# Fitting a helical minibinder to thiamine-monophosphate kinase

This site on bacterial thiamine-monophosphate kinase posed a problem of mixed chemistry. Aromatic and aliphatic side chains lay among lysines, aspartates and exposed backbone groups, many of them on loops. A binder had to cover the greasy patches without stranding their polar neighbours away from water.

Target sequence: MRLSQLGEFNLIKKLRMSSASAAPEILKGIGDDTAAVKIRGGITLITTDMLIEGIHFDLSFTTFYQLGYKALAVNISDILAMGGKPKYFLVGLAAPGHFTSNHIDELYAGMRALANKFKINIIGGDTCASKHGLIISGTLIGKCNKIIPRSGAKTGDAIFVTKTLGDSAMGLLLLKKFKFHPDLFGTNFKISDAKCKISNNKFTVRSILPLLKRHLQPEIAPVKNTKGINSMIDISDGLLIDLSHICDESKTGARIYLDQIPVSGELAGTAKKLKVNPMGFALKGGEDYALLFTAPASFKTNAFRIGEIISGERFVVHPDGREKAFKPEGYEHFKEGGKKSTGKKFK

Starting binder, a 91-residue design built on three helices: SKREAVRELKEINSRIRAELQSLLKAAKDMDAEDLKIQIKFQQQRIERATSFLEMLEDDNSKIIREYEKRLEDLKDFLKKLKRILKKKEKS

Predicted complex (target, then binder):
Amino acid sequence: MRLSQLGEFNLIKKLRMSSASAAPEILKGIGDDTAAVKIRGGITLITTDMLIEGIHFDLSFTTFYQLGYKALAVNISDILAMGGKPKYFLVGLAAPGHFTSNHIDELYAGMRALANKFKINIIGGDTCASKHGLIISGTLIGKCNKIIPRSGAKTGDAIFVTKTLGDSAMGLLLLKKFKFHPDLFGTNFKISDAKCKISNNKFTVRSILPLLKRHLQPEIAPVKNTKGINSMIDISDGLLIDLSHICDESKTGARIYLDQIPVSGELAGTAKKLKVNPMGFALKGGEDYALLFTAPASFKTNAFRIGEIISGERFVVHPDGREKAFKPEGYEHFKEGGKKSTGKKFK
Amino acid sequence: SKREAVRELKEINSRIRAELQSLLKAAKDMDAEDLKIQIKFQQQRIERATSFLEMLEDDNSKIIREYEKRLEDLKDFLKKLKRILKKKEKS
């Protein structure tokens, strides 16, 4: 508790120094009882997420820097999924006494690294003691001219994803099962040519590094042109679950084609060596933070087209043309695993 | 390159040493419950560093040496934490 209070004062000083705002609409930043921001016309977007030690992250394989980066990244993903531009971030932090101000400094260093890329100002927050592990609450404020809701999908739309799927879930499996050291890769994920052995299979670090990075420090990018996008969501809980949210809100069905789902070479190669099905990771794996959107089939994009919006039911289409229905909370068995999902998202 | 990898490993090891020095300073003021939690965390960290070193098949002795130095630093620090805890439990 005393250690947490000492860290709080040092943290406030550092945030004021690093967050000396260049944004003129910020009238009061960190250091007063509230932040004060002059809001002009347009739509203000607001999102909040909590990250709880032992539920959303594990410090045995995650650094404080990586955690700070990801804590902001997950909030940016929500703003981008609405068609917005992220602007202002507030951080609530409950820190147990076995952590130091140096640990909190690293968490904010990771957070600032991403904030600077997006020109986000950290404008406030609170820090207190915890007796129950590390808790991070992030609140991100953004702006847009027109929202892109989950409910806007139209029958005949194509379904797109902005990145490969399943990399984060394979990364998590590797981190948990094979007990990788959390400091292995530094902030830049550079140690690529080392060789290692996992479950009696030889890998290079290069072949698995993108999977580990996708989980620990996800790259977040907007869709360049959102004009003509009818609906959008980020993939946080898994492709089937998050697509089902679009379908539920839009009162539509969907057809997705297994042979069109983008799977990275790293996922495919690792899955082959471990003798697991990469498609299970691509369909059900969480925390990819890709954008999933629907638009007319003529929409020009570099995103991957994976299916179409239809009336009625929701199907996965196999390469042989067989269709299998899927449900929001669990896909019909692909094979080995249990089908029950615990990744229910707050609505 | 291998030379670039060794430089990165040395930089990471330097950051870890700075973290461990800061944590050792703070550990003197931790209560026994917080200190036991930190010891468990550092034990897990050592387990993971040991696991990775055992998985590593790189024939570059400089890369292996940097991972060995990291493991030594972590083990030495854990001994220091355990001494602090022992003193707190006896007082």

All structures and outcomes were computed, not measured, with a prediction model judging each variant's interface. Each round began from the best design so far, called the parent sequence, and was compared with it. Every change was made in the binder.

## The loop between the first two helices

Round 1 introduced M30F, and the variant ranked lower. The binder's Met30 had packed against the target's His98, whereas with phenylalanine the model could not place the binder reliably. A rigid ring may have fitted less easily than flexible methionine, though no dependable structure was available to confirm this. Met30 stayed.

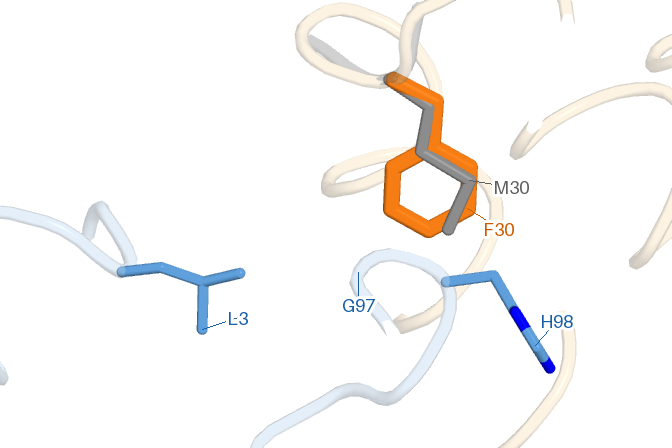
M30F beside the target's Leu3, Gly97 and His98, with the old side chain in gray, the new one in orange and target residues in blue. These views use one predicted model apiece and draw its polar contacts as dashes; the description keeps to bonds found in a majority of the models.

## The third helix and the region around the target's His181

In round 2, L74Q left predicted binding essentially unchanged. Leu74, in the binder's third helix, had only grazed the target's His181, and glutamine made no consistent contact. Elsewhere, the binder's Arg48 gained a hydrogen bond to the backbone of the target's Lys179, while the binder's Leu23 and Ala49 lost their packing on the target's His103 and His181, respectively. Position 74 seemed peripheral, and the change was not kept.

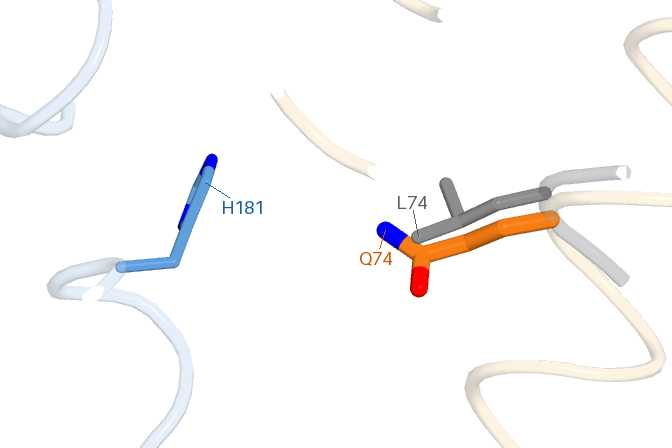
L74Q with the target's His181.

Round 3 tested R70M in the same helix, which was predicted to stabilize the complex. Arginine had hovered at the edge of the target's His181, Asp183 and Leu184 without a salt bridge. Methionine packed against His181, suggesting that an uncharged, flexible chain suited this spot better than a charge with no firm partner. R70M entered the parent sequence.

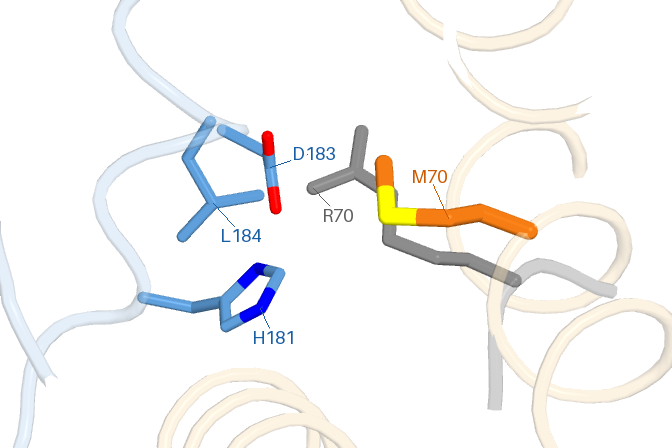
R70M with the target's His181, Asp183 and Leu184.

## The first two helices and the target's 180s and 190s

S14G, in round 4, ranked level with the parent sequence. Neither serine nor glycine at this first-helix position held a contact with the target. Glycine usually makes a helix less stable, but no such cost showed in the ranking. Ser14 was retained.

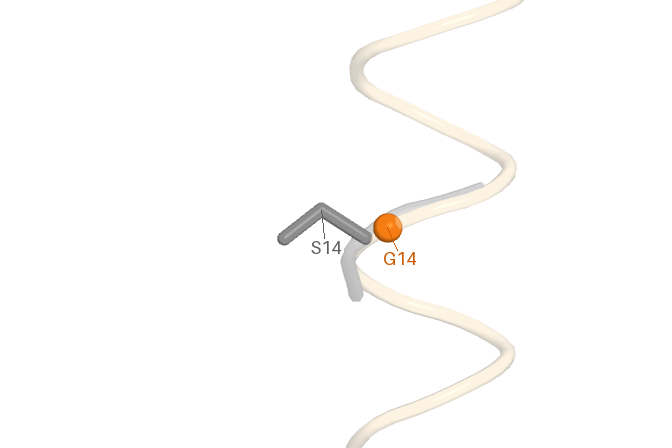
S14G, with no target residue near enough to be drawn.

Round 5 made F52V, and predicted binding was weaker. From the binder's second helix, Phe52 had reached a hydrophobic cluster formed by the target's Phe180, Leu184 and Val205. Valine kept Leu184 and packed on His181 but lost the other two. The shorter side chain probably left this patch underfilled, and the change was dropped.

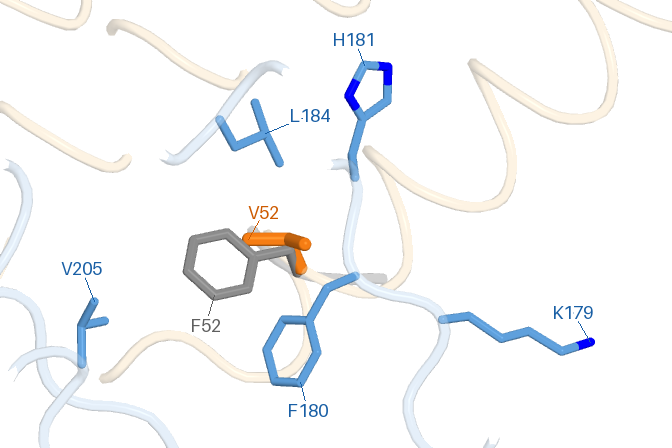
F52V among the target's Lys179, Phe180, His181, Leu184 and Val205.

With E8V in round 6, the design ranked lower. Glu8, in the binder's first helix, had no persistent target contact in the parent sequence, while valine packed on the target's Ile191. The added contact did not explain the decline. One possibility was that valine, which branches close to the backbone, suited the helix poorly. Glu8 remained.

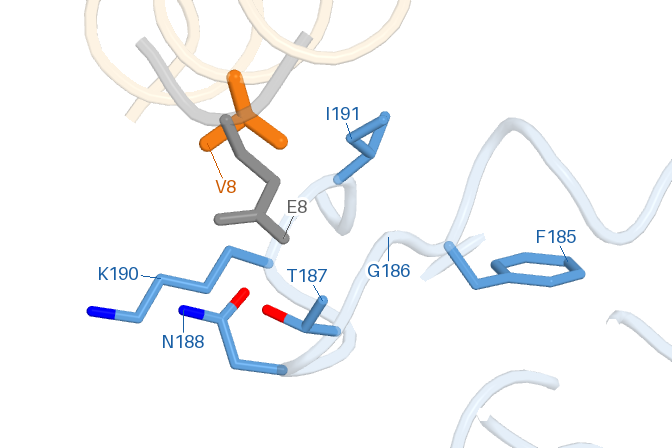
E8V near the target's Phe185, Gly186, Thr187, Asn188, Lys190 and Ile191.

Round 7 combined R48A and A49E in the second helix, and predicted binding was far weaker. The binder's Arg48 had hydrogen-bonded to the backbone of the target's Ser60, Leu175 and Phe180, and had packed along Ser60, Phe61, Lys179, Phe180 and His181. Neighbouring Ala49 had rested on His181.

The variant had no trustworthy bound arrangement. Losing arginine's network was a plausible cause, but so was forcing a larger, charged glutamate into alanine's place. The round could not separate the two, and both were discarded.

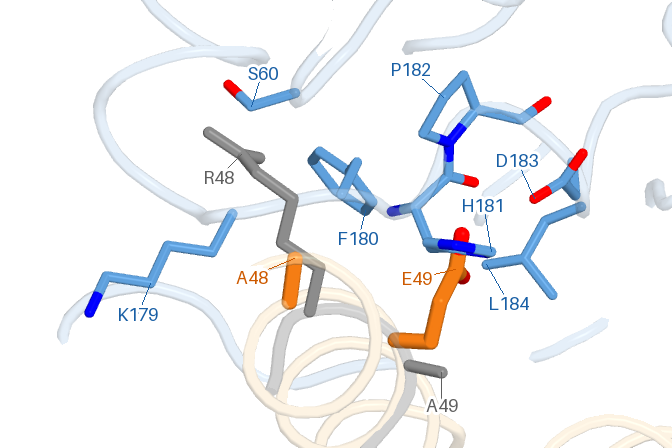
R48A and A49E, laid onto the earlier design's pose, with the target's Ser60 and its stretch from Lys179 to Leu184.

Round 8 brought L56E, which was predicted to destabilize the complex. In the loop after the binder's second helix, leucine and glutamate alike only brushed the target's Ala194 and Lys195. However, the binder's Glu57 lost its backbone-to-backbone hydrogen bond with Lys195, and the binder's Asp59 lost its salt bridge to the same lysine. New packing between the binder's Met70 and the target's Leu184 did not compensate. Leu56, which was kept, may have held the loop in shape for its neighbours.

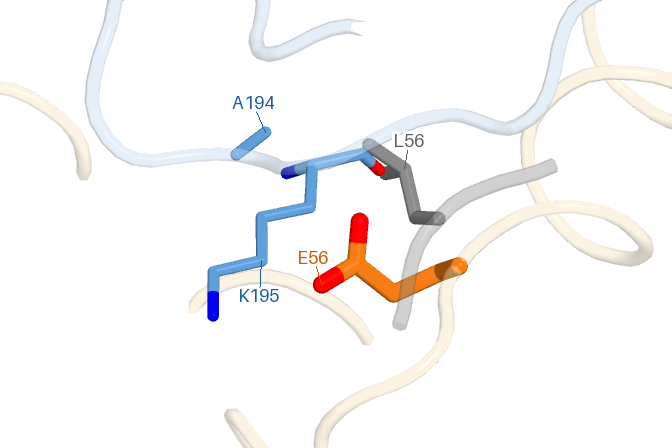
L56E beside the target's Ala194 and Lys195.

Round 9 paired A5D in the first helix with I37G in the second, and the variant ranked far higher. Ala5 had scarcely reached the target's Ile191. Aspartate packed on it and hydrogen-bonded to the backbone of the target's Ser192, Asp193 and Ala194, despite lying near the like charge of Asp193. Gly37 gave up most of isoleucine's contact with the target's His98. New packing also appeared between the binder's Glu8, Gln44 and Glu57 and the target's Ile191, Ser60 and Cys196, respectively.

A carboxylate can accept hydrogen bonds from successive backbone NH groups in a loop, which made Asp5 an attractive explanation. Neither change was tested alone, however, so the gain belonged to the pair. Both were carried forward.

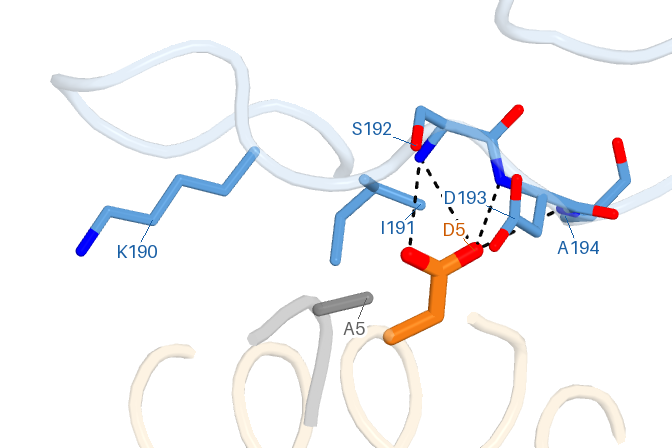
A5D against the target's Lys190, Ile191, Ser192, Asp193 and Ala194.

## The target's N-terminus and the region around its His98

In round 10, A26N weakened predicted binding. Ala26, late in the binder's first helix, had packed on the target's Met1. Asparagine lost that contact and only skimmed the target's Thr100, although the binder's Ser51 and Glu57 gained packing on the target's Lys179 and Lys202. A small nonpolar residue apparently suited this spot better than an amide without a hydrogen-bond partner. Ala26 stayed.

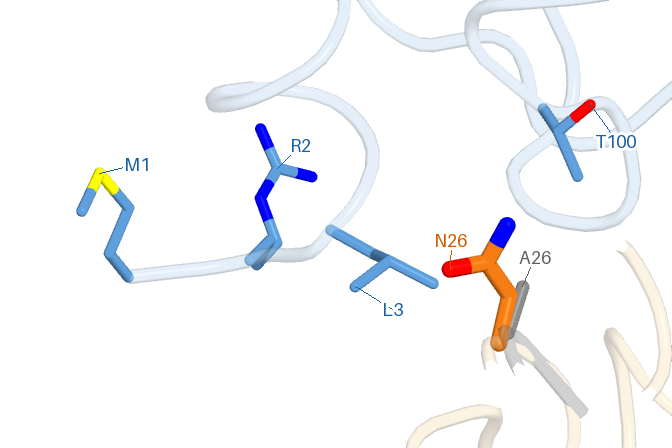
A26N with the target's Met1, Arg2, Leu3 and Thr100.

G37H followed in round 11 and made no appreciable difference to the ranking. Histidine restored packing against the target's His98, which glycine had hardly reached. Filling this space therefore seemed to matter little, and the parent sequence kept Gly37.

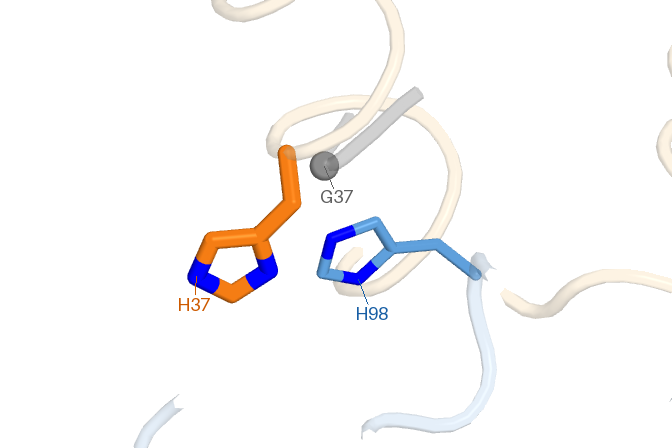
G37H next to the target's His98.

Round 12 made L23S in the first helix, and predicted binding was stronger. Leucine had packed on the target's Thr100 and His103, while serine made only glancing contact with them. Meanwhile, the binder's Glu19 gained packing on His103, and the binder's Ala26 on the target's Arg2. Removing a bulky hydrophobic group from this polar surface may have let the helix settle more favorably. L23S joined the parent sequence.

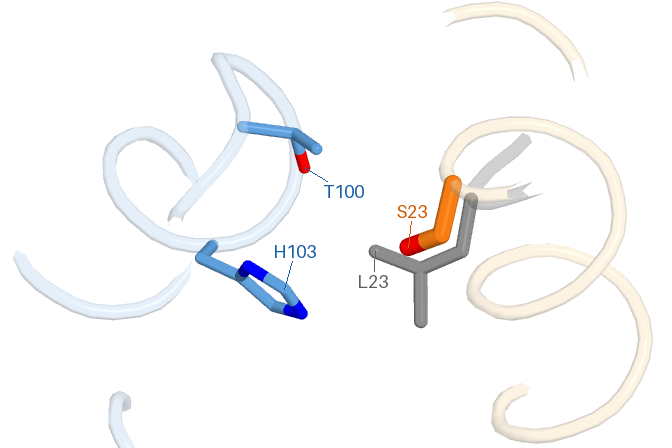
L23S with the target's Thr100 and His103.

## Contacts along the target's loops

Round 13 applied E8S and Q38S together, and the variant ranked about the same. The binder's Glu8 had by then been packing on the target's Lys190 and Ile191, and Gln38, in the second helix, had hydrogen-bonded to the backbone of the target's His98. Both serines fell back to marginal contact, while the binder's Glu57 gained packing on the target's Lys202. The original contacts appeared dispensable, although opposing effects could have cancelled. Neither change was adopted.

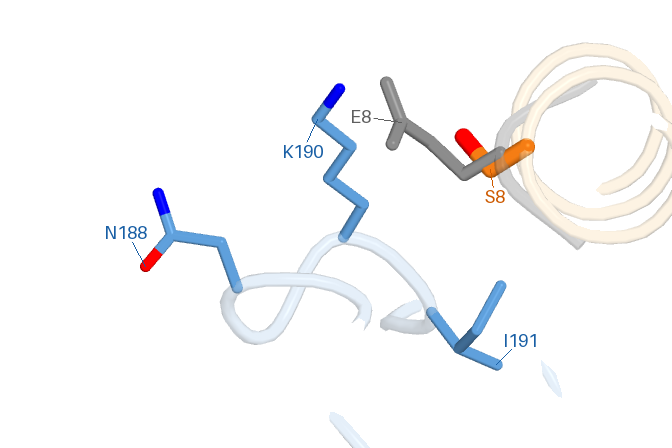
E8S near the target's Asn188, Lys190 and Ile191.

The change in round 14, N60Y, was predicted to destabilize the complex. Asn60, in the loop before the binder's third helix, had hydrogen-bonded to the backbone of the target's Lys195. Tyrosine found no lasting contact, probably because it could not put a polar group at the same short reach. Added packing of the binder's Arg48 and Ala49 on the target's Phe180 and His181 did not offset this, and Asn60 was retained.

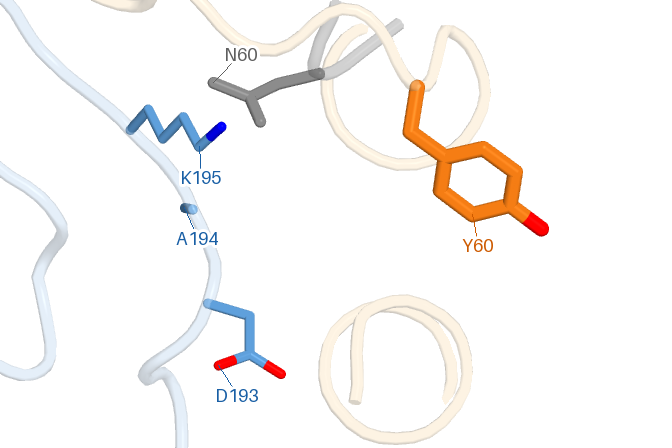
N60Y with the target's Asp193, Ala194 and Lys195.

I12F ranked lower in round 15. From the binder's first helix, Ile12 had packed against the target's Gly186, where the absence of a side chain allows a close approach to the backbone. Phenylalanine, though larger, made only faint contact there. Shape seemed to count for more than hydrophobic bulk, and the change was set aside.

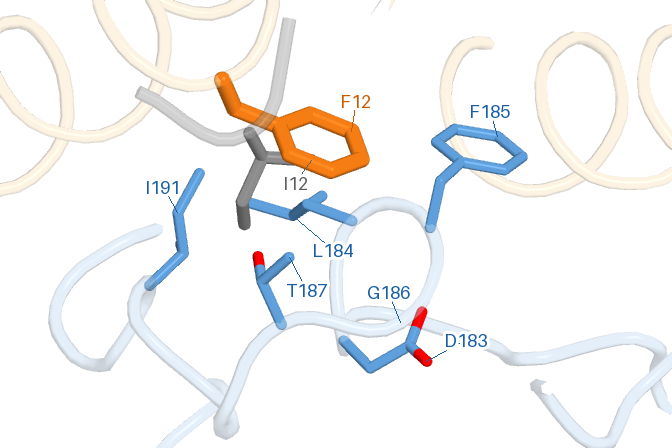
I12F with the target's Asp183, Leu184, Phe185, Gly186, Thr187 and Ile191.

Round 16 tested R48I, and predicted binding was weaker. Isoleucine still packed on the target's Ser60, Lys179 and His181. It lost arginine's contact with the target's Phe61, along with the hydrogen bonds to the Ser60 side chain and the backbone of Ser60 and Leu175. Together with round 7, this suggested that the position needed arginine's reach and hydrogen-bond donors as well as its packing. Arg48 stayed.

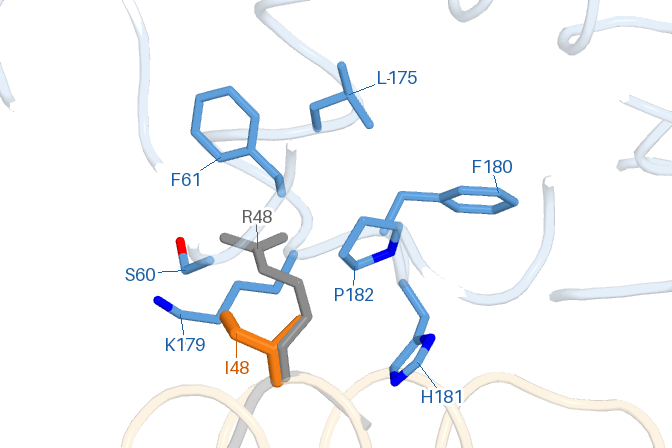
R48I among the target's Ser60, Phe61, Leu175, Lys179, Phe180, His181 and Pro182.

## The interface as a whole

The best design came from round 12 and carried A5D, L23S, I37G and R70M. It ranked far higher than the starting binder, and its interface was predicted with confidence.

Final binder: SKREDVRELKEINSRIRAELQSSLKAAKDMDAEDLKGQIKFQQQRIERATSFLEMLEDDNSKIIREYEKMLEDLKDFLKKLKRILKKKEKS

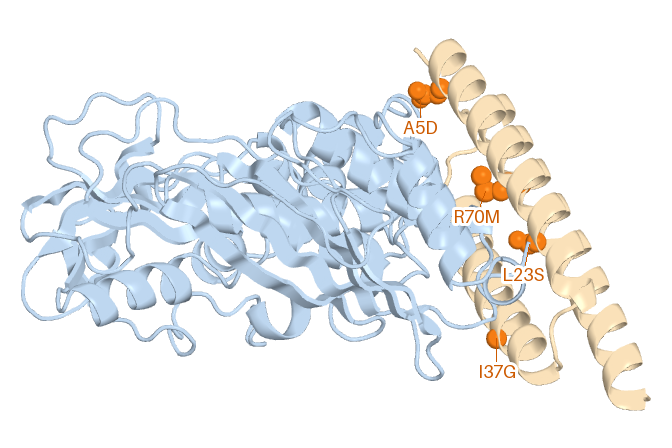
The final complex, with the target in pale blue, the binder in pale orange and side chains that differ from the start as orange spheres.

The predictions favored a binder that paired polar side chains with the target's exposed backbone. That meant arginine at binder position 48 for the target's Ser60 and Leu175, and asparagine at 60 for the target's Lys195, supported by the binder's Glu57 and Asp59. Aspartate at 5 engaged the target's Ser192 to Ala194, though its benefit was seen only together with Gly37.

For packing, they favored a large aromatic at binder position 52 against the target's Phe180 and Leu184, isoleucine at 12 against the target's Gly186, and leucine at 56 in the binder's loop. Methionine was preferred at 30, beside the target's His98, and at 70, although Met70's contact with the target's His181 was not prominent in the final model. Small residues suited positions 23 and 26, with serine facing the target's Thr100 and His103, and alanine its N-terminus.

The changes to avoid, by these predictions, were aromatic rings at binder positions 12, 30 and 60, valine at 8 or 52, asparagine at 26, glutamate at 56, and loss of the hydrogen-bonding arginine at 48.